The starting design was an 85-residue helical minibinder, modelled against a hemerythrin domain-containing protein from Alphaproteobacteria. Every structure and binding effect described here was a computational prediction rather than a measurement.

Target sequence: MRQTVTIIRTEHRRLAAIINCFIGVLGDVEAQKNEPDFELLELIHDYFRSFLYKFHHPKEDQHLFPALLKVCPELSETIEKLEAEHEKGLVYLENLETSFMAFKENPASGLAAYIDAARTYRDFEWQHMGLEEKEILPVAEEKLPEETWIALDAIFTDHDDPVFGDRPTKKFETLLSKIVNTAPAPHGLAGK

Starting binder sequence: MKNYDYDEVLESMFPLLVAILFLESLEEAEDEEDKKKLKKLYDKAAEQAKDGIEYLKEQGLYDAFMENPVEAQANFMQQRDKARQ

Structure prediction before any mutation:
């Protein structure tokens, strides 16, 4: 498996885990099993915006997708769909962030709308990741030439980044670890 | 055709995904203090996942999940949603 493909699949697994944690934590709030932990929810929202939309998606849009289109023009419709989903996902994330602010201001009246936005966001992101895993990554691994992989591997491996600074993958690993260590079992590891 | 308890399958998958994440982070870690912290997190996650791993093996789902956790979980979420319609 190519290093870039391994990295993208790892990033998808990390997002999937945070989404599962997020939905589980909110489910406990809905069931009145726990009080809302707003600091934890802030960390999760930071992960969605910073890791996913500011770090993960731009690498796909700017590097992977253009490289794949050069050798597989038959994927143009799927790639256009995925790029449009990166934009549509920002709209879902904005709605989620707006409902989160309303929930923080008035938890009793804001919870239902926030959970609905969270479940809508979950369903969108799972479908989006599934499309990449099923229809993009296997074709890329089959079709891209070695020289292209050398260039992509240099882009996707952890390195100094003009926006995120030194070792941004490590910074996002730290954020993920903090989220999982703060979220109560079984959604995270707190209390174990 | 096998009928699954979709909620139990998904509940088994969630903690295993967390364990996989910390194992991956531990394998990539370079700093010894980071390795120590990640090892503790991995041990906790693996312990939380033990019953789920056993359940997934009993259901014949473990190998497919480990091959592609994201796709496997997405498929089961879809199957659960269809079953609720």
């Amino acid at each position: 498996m190519r290093q870039t493909v391994t990295i993208i699949r790892t990033e998808h697994r990390r997002l999937a885990a945070i989404i599962n944690c997020f939905i589980g934590v909110l489910g406990d709030v809905e069931a009145q099993k726990n009080e809302p932990d707003f600091e934890l929810l802030e960390l999760i929202h930071d992960y969605f915006r910073s890791f996913l939309y500011k770090f993960h998606h731009p690498k796909e849009d700017q590097h992977l997708f253009p490289a794949l289109l050069k050798v597989c023009p038959e994927l143009s419709e799927t790639i256009e769909k995925l790029e449009a989903e990166h934009e549509k996902g920002l709209v879902y994330l904005e709605n989620l962030e707006t409902s989160f602010m309303a929930f923080k201001e008035n938890p009793a009246s804001g919870l239902a709308a926030y959970i609905d936005a969270a479940r809508t966001y979950r369903d969108f992101e799972w479908q989006h990741m599934g499309l990449e895993e099923k229809e993009i990554l296997p074709v890329a691994e089959e079709k891209l030439p070695e020289e292209t992989w050398i260039a992509l591997d240099a882009i996707f491996t952890d390195h100094d980044d003009p926006v995120f600074g030194d070792r941004p993958t490590k910074k996002f690993e730290t954020l993920l670890s903090k989220i999982v260590n703060t979220a109560p079992a079984p959604h995270g590891l707190a209390g174990k | 055709m096998k009928n699954y308890d979709y909620d139990e399958v998904l509940e088994s998958m969630f903690p295993l995904l967390v364990a996989i994440l910390f194992l991956e982070s531990l394998e990539e870690a370079e700093d010894e203090e980071d390795k120590k912290k990640l090892k503790k997190l991995y041990d906790k996650a693996a312990e939380q996942a033990k019953d789920g791993i056993e359940y997934l093996k009993e259901q014949g789902l473990y190998d497919a999940f480990m091959e592609n956790p994201v796709e496997a979980q997405a498929n089961f979420m879809q199957q659960r949603d269809k079953a609720r319609q």

Three binder helices met the target. On helix 1, F14, L17 and L21 lay along the target helix bearing R13, R14, A16, A17 and N20, while F22 reached target V180 and L189 and E24 paired with target R13. On helix 2, D34 formed a salt bridge with target K170, and K44 and Q48 met the target loop containing P186 to L189. Helix 4 gathered V70, Q73, A74 and M77 around target W126.

Each variant carried one replacement, chosen by a script, and was compared with the template, meaning the best design up to that point.

## Variant 1: M77Q

Predicted affinity for the M77Q variant went down. On binder helix 4, glutamine rested against target R122 and W126, as methionine had. Elsewhere, binder S25 and D81 gained polar contacts and binder F22 left target L189. A polar amide may have suited the tryptophan surface less well than a hydrophobic side chain. The starting design remained the template.

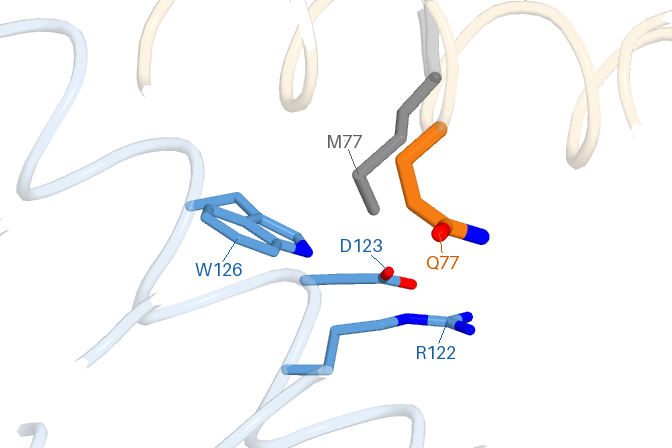
M77Q beside target R122, D123 and W126, with the old side chain in gray, the new one in orange and target residues in blue. These views use one predicted model apiece and draw its polar contacts as dashes; the discussion ignores those that don't recur across predictions.

## Variant 2: A45R

Carrying A45R, the design was predicted to bind far more weakly than the template. The alanine on helix 2 had only grazed target L189, and arginine made similarly marginal contact with target P186 and G188. These contacts did not explain so large a loss, although a long, charged side chain may have been hard to accommodate beside the loop. Alanine was retained.

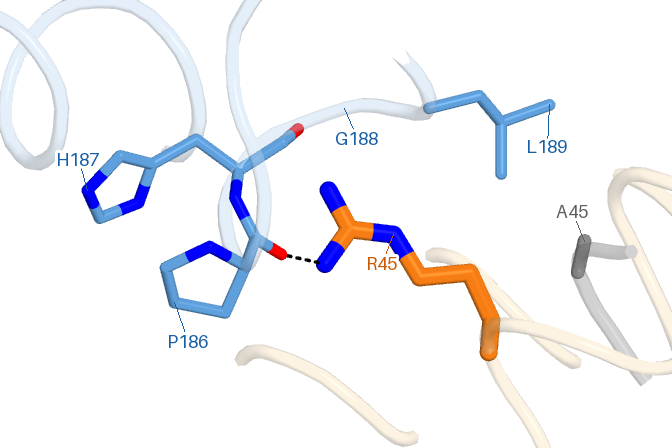
A45R beside target P186, H187, G188 and L189.

## Variant 3: Q73F

The binder carrying Q73F underperformed the template in predicted binding and was set aside. Glutamine on helix 4 had hydrogen-bonded to target N20 and leaned on target W126. Phenylalanine touched both but could not form the bond. Among other shifts, binder N68 lost its hydrogen bond to target E133. The bulky ring plausibly disturbed the seating of this helix.

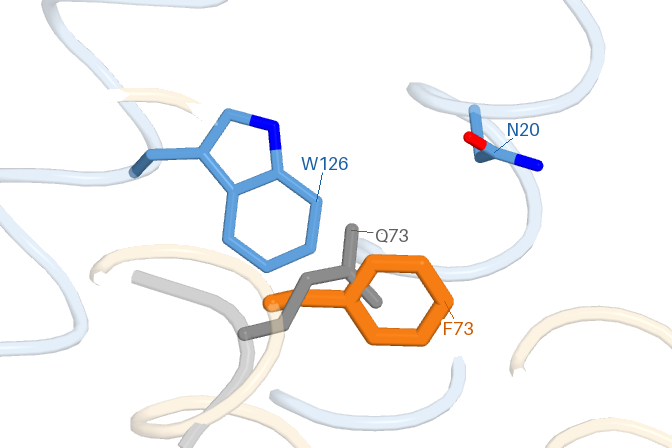
Q73F with target N20 and W126.

## Variant 4: Q48E

With Q48E, the modelled hold on the target loosened greatly. Glutamine on helix 2 had hydrogen-bonded to the backbone of target P186 and G188. Glutamate lost those bonds and formed a salt bridge with target K192. An amide can donate hydrogen bonds to backbone carbonyls whereas a carboxylate cannot, which probably explains why the new charge pair was a poor exchange. Glutamine was kept.

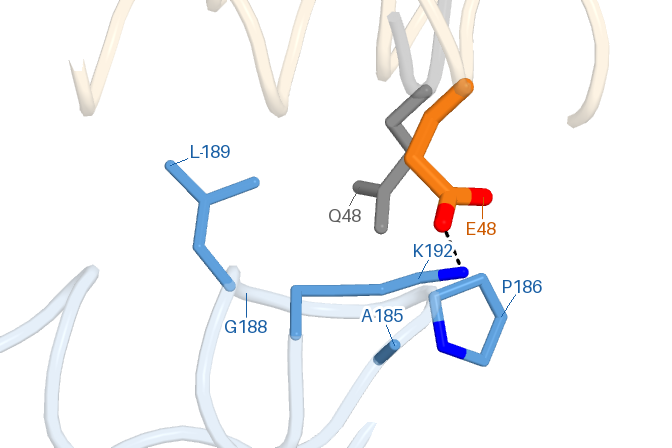
Q48E near target P186, G188, L189 and K192.

## Variant 5: S25M

Owing to S25M, the predicted interaction was reinforced. Serine on helix 1 had scarcely reached target R14 and E173, whereas methionine lay against both and also met target L176. The longer, flexible side chain presumably filled space between the two target helices, covering the leucine and the aliphatic parts of the charged residues. This variant became the template.

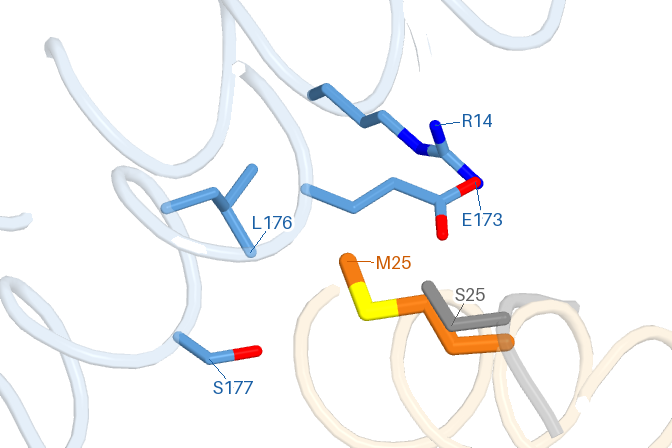
S25M among target R14, E173, L176 and S177.

## Variant 6: F14W

Computed affinity fell for the F14W variant. In the template, this helix 1 phenylalanine contacted target A17, N20, C21 and H187. Tryptophan kept those neighbours and added a hydrogen bond to the backbone of target P186, but binder A45 lost contact with target L189. The larger ring may have shifted the loop at a cost that the bond did not repay. It was not carried forward.

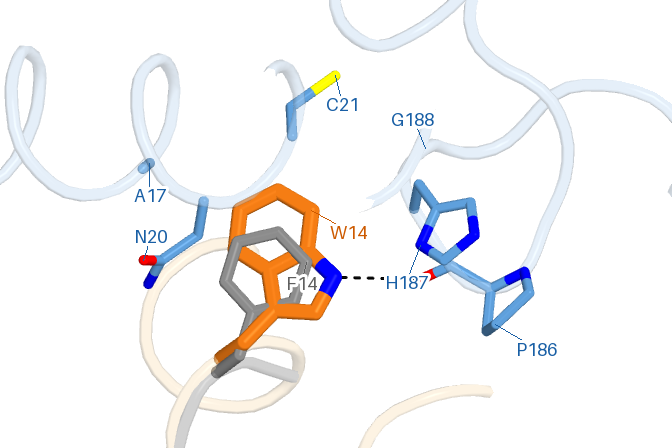
F14W with target A17, N20, C21, P186 and H187.

## Variant 7: L21V

Carrying L21V, the design was expected to bind more strongly than the template. Valine on helix 1 touched the same target residues as leucine, namely R13, R14 and L176, so the visible differences lay elsewhere. Binder F22 took over from M25 against target L176, binder E28 formed a salt bridge with target R14, and binder Q48 gained a hydrogen bond to the backbone of target P186. A shorter side chain may have let the surrounding residues settle more closely. L21V joined S25M in the template.

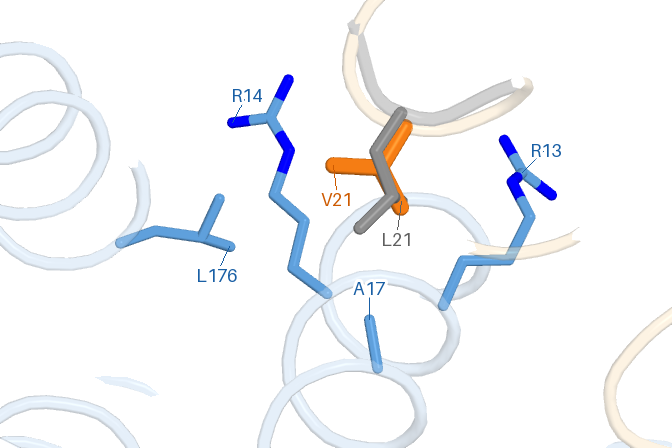
L21V beside target R13, R14, A17 and L176.

## Variant 8: M77I

The binder carrying M77I roughly matched the template in predicted binding. Isoleucine stayed on target W126 but no longer reached target R122, and binder V70 lost its own contact with that tryptophan. Taken with M77Q, this suggested that hydrophobic character mattered more here than reach toward the arginine. The template kept methionine.

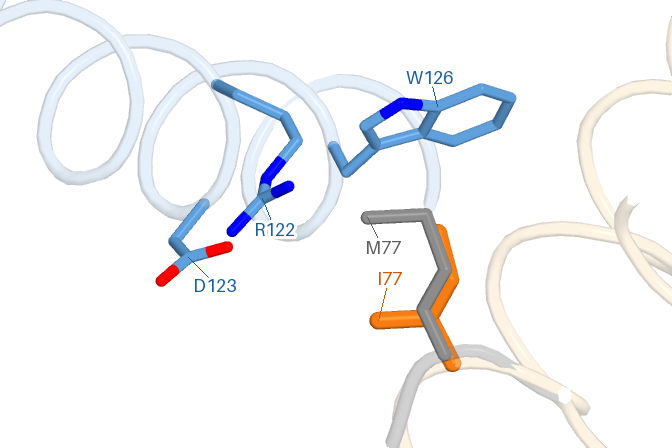
M77I with target R122, D123 and W126.

## Variant 9: F22E

With F22E, the computed hold on the target was essentially unchanged. Phenylalanine on helix 1 had covered target L176, S177, V180 and L189, a largely hydrophobic patch that glutamate only skimmed. Binder Q48 also lost its bond to target P186. Binder M25 returned to target L176 and may have compensated in part, but the contacts did not fully explain the tolerance. Phenylalanine stayed.

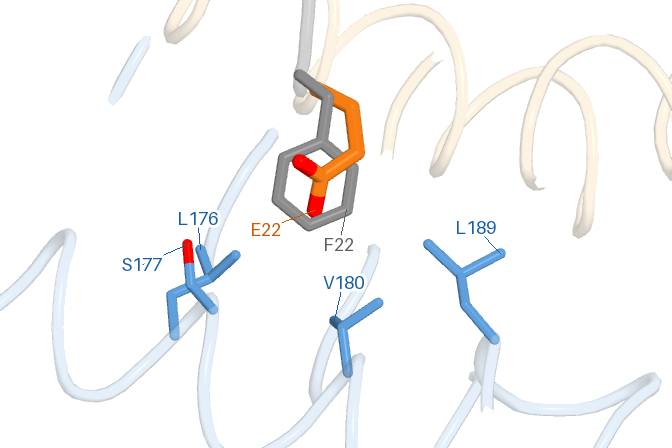
F22E facing target L176, S177, V180 and L189.

## Variant 10: Q73N

Q73N left the predicted interaction largely undisturbed and was not adopted. The shorter amide remained against target W126 but gave up the hydrogen bond to target N20, while binder N68 gained contact with target R9. That bond therefore appeared dispensable, and the earlier penalty for phenylalanine more likely reflected its bulk or nonpolar character.

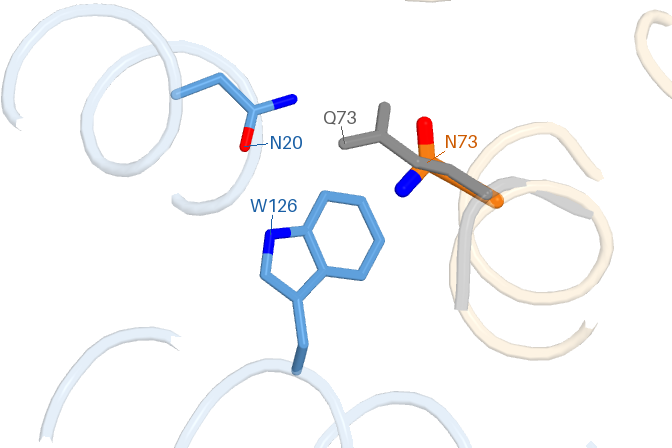
Q73N beside target N20 and W126.

## Variant 11: D34E

Predicted affinity for the D34E variant stayed about the same. On helix 2, glutamate preserved the salt bridge that aspartate had made with target K170, but it also brought its negative charge close to target E173. Either acid seemed able to serve the lysine, with little net cost from any repulsion. Aspartate was retained.

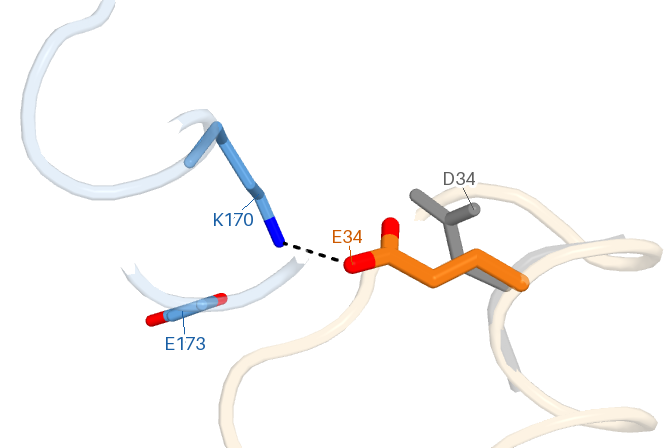
D34E with target K170 and E173.

## Variant 12: Q78A

Carrying Q78A, the design was predicted to bind much as the template did. The helix 4 glutamine had only brushed target Q127, and alanine made no consistent contact with the target. This peripheral position apparently had little to lose from truncation. The template was unchanged.

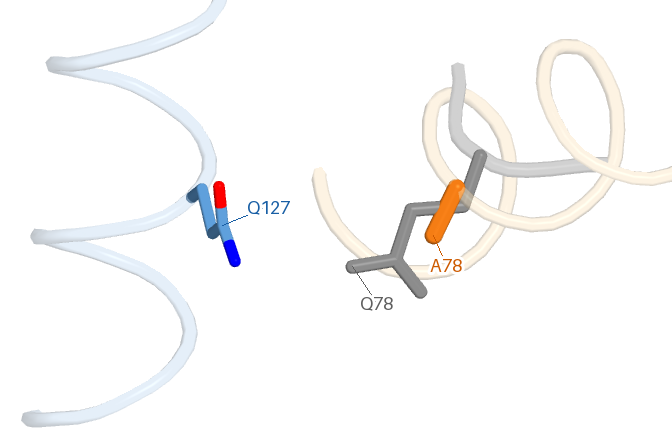
Q78A near target Q127.

## Variant 13: F14H

The binder carrying F14H outperformed the template in predicted binding. In this template, phenylalanine rested only on target N20. Histidine contacted target A17, N20, C21 and H187 and hydrogen-bonded to the H187 backbone. On binder helix 4, N75 gained a hydrogen bond to target K134, M77 left target R122, and R80 and D81 no longer lay near the like charges of target R122 and D123.

Because tryptophan had also bonded to the loop yet fared worse, a hydrogen bond alone was unlikely to be the explanation. A compact polar ring may have fitted better between the target helix and loop, and the helix 4 changes may have contributed. F14H entered the template alongside L21V and S25M.

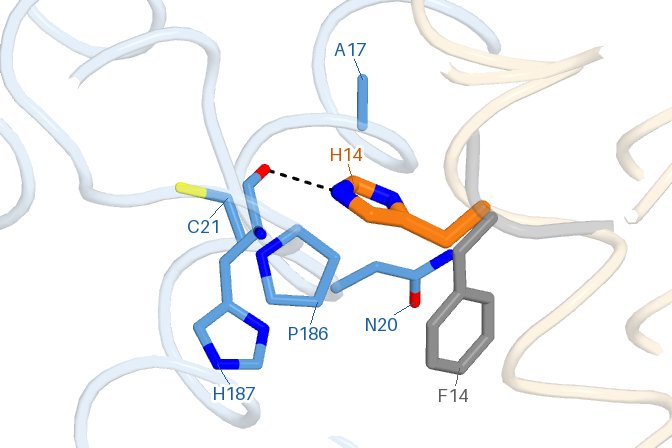
F14H among target A17, N20, C21, P186 and H187.

## Variant 14: D34E

With D34E, now made in the template containing H14, the modelled hold on the target hardly changed. As before, both acids paired with target K170, and the longer one also approached target E173. The indifference to side-chain length thus held in both backgrounds, and aspartate again stayed.

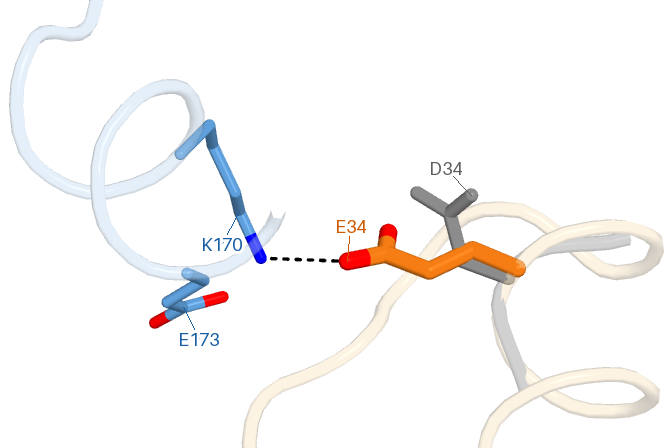
D34E beside target K170 and E173.

## Variant 15: F22Y

After F22Y, the computed interaction was about as strong as before. Tyrosine kept the ring contacts with target V180 and L189 and hydrogen-bonded to target S177, but it lost contact with target L176. The bond between binder N75 and target K134 also disappeared. Gains and losses may have balanced at an already tolerant position, and the replacement was not kept.

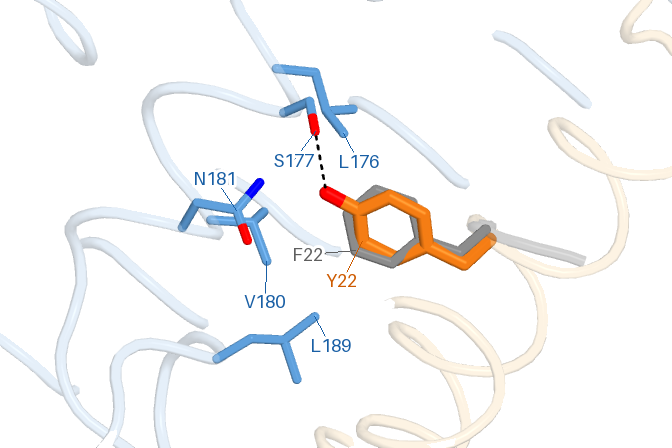
F22Y with target L176, S177, V180, N181 and L189.

## Variant 16: L41H

Predicted affinity for the L41H variant remained roughly level. Leucine on helix 2 had lain against target N181 and L189. Histidine stayed on N181 and hydrogen-bonded to it but left L189, while binder E67 lost its backbone bond to target R9. Trading hydrophobic contact for a polar one appeared to bring no net benefit, and leucine remained.

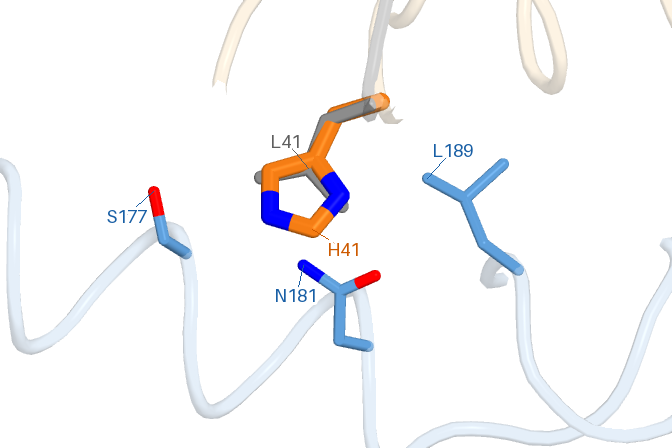
L41H near target S177, N181 and L189.

## Variant 17: E67D

Carrying E67D, the design was expected to bind about as well as the template. This helix 3 residue hydrogen-bonded to target R9 through its backbone both before and after, which probably made side-chain length unimportant. Binder N75 lost its bond to target K134 without evident cost. The replacement was not adopted.

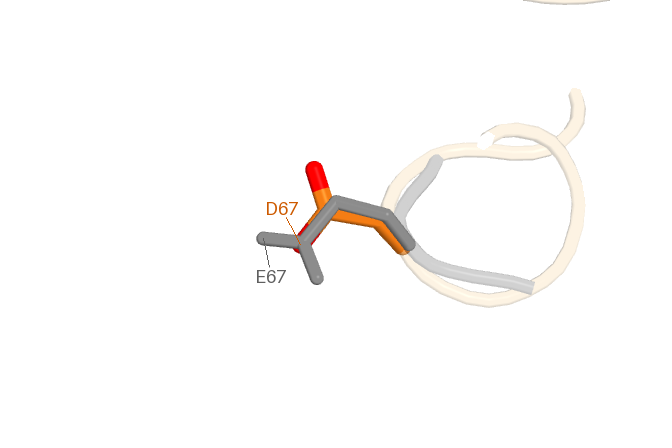
E67D, with no target residue close enough to be drawn.

## The resulting design

The best design overall combined F14H, L21V and S25M. Its predicted binding was far better than that of the starting design, and its interface was modelled with confidence.

Final binder sequence: MKNYDYDEVLESMHPLLVAIVFLEMLEEAEDEEDKKKLKKLYDKAAEQAKDGIEYLKEQGLYDAFMENPVEAQANFMQQRDKARQ

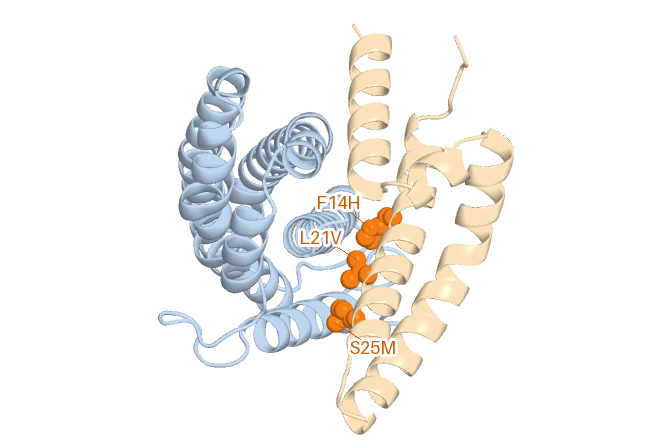
The whole final complex, with the target in pale blue, the binder in pale orange and the side chains that differ from the start as orange spheres.

## What the target wanted from a binder

The predictions favored a close fit of binder helix 1 against the target helices bearing R14 and L176 and the loop around H187. This meant a compact, hydrogen-bonding ring at position 14, a small branched hydrophobic residue at 21, and a longer, flexible hydrophobic one at 25. On helix 2, they favored an amide at 48 that could donate hydrogen bonds to the target loop backbone, together with a small residue at 45. On helix 4, target W126 was best served by a hydrophobic residue at 77 and a modestly sized amide at 73. Binder L17, E24 and V70 also sat in the interface at both start and end, but their importance was not tested.

The replacements tried at binder positions 22, 34, 41, 67 and 78 made little computed difference, and an added hydrogen bond or salt bridge did not by itself signal improvement. The predictions argued most strongly against arginine at 45 and glutamate at 48, both beside the target loop, and also against tryptophan at 14, phenylalanine at 73 and glutamine at 77.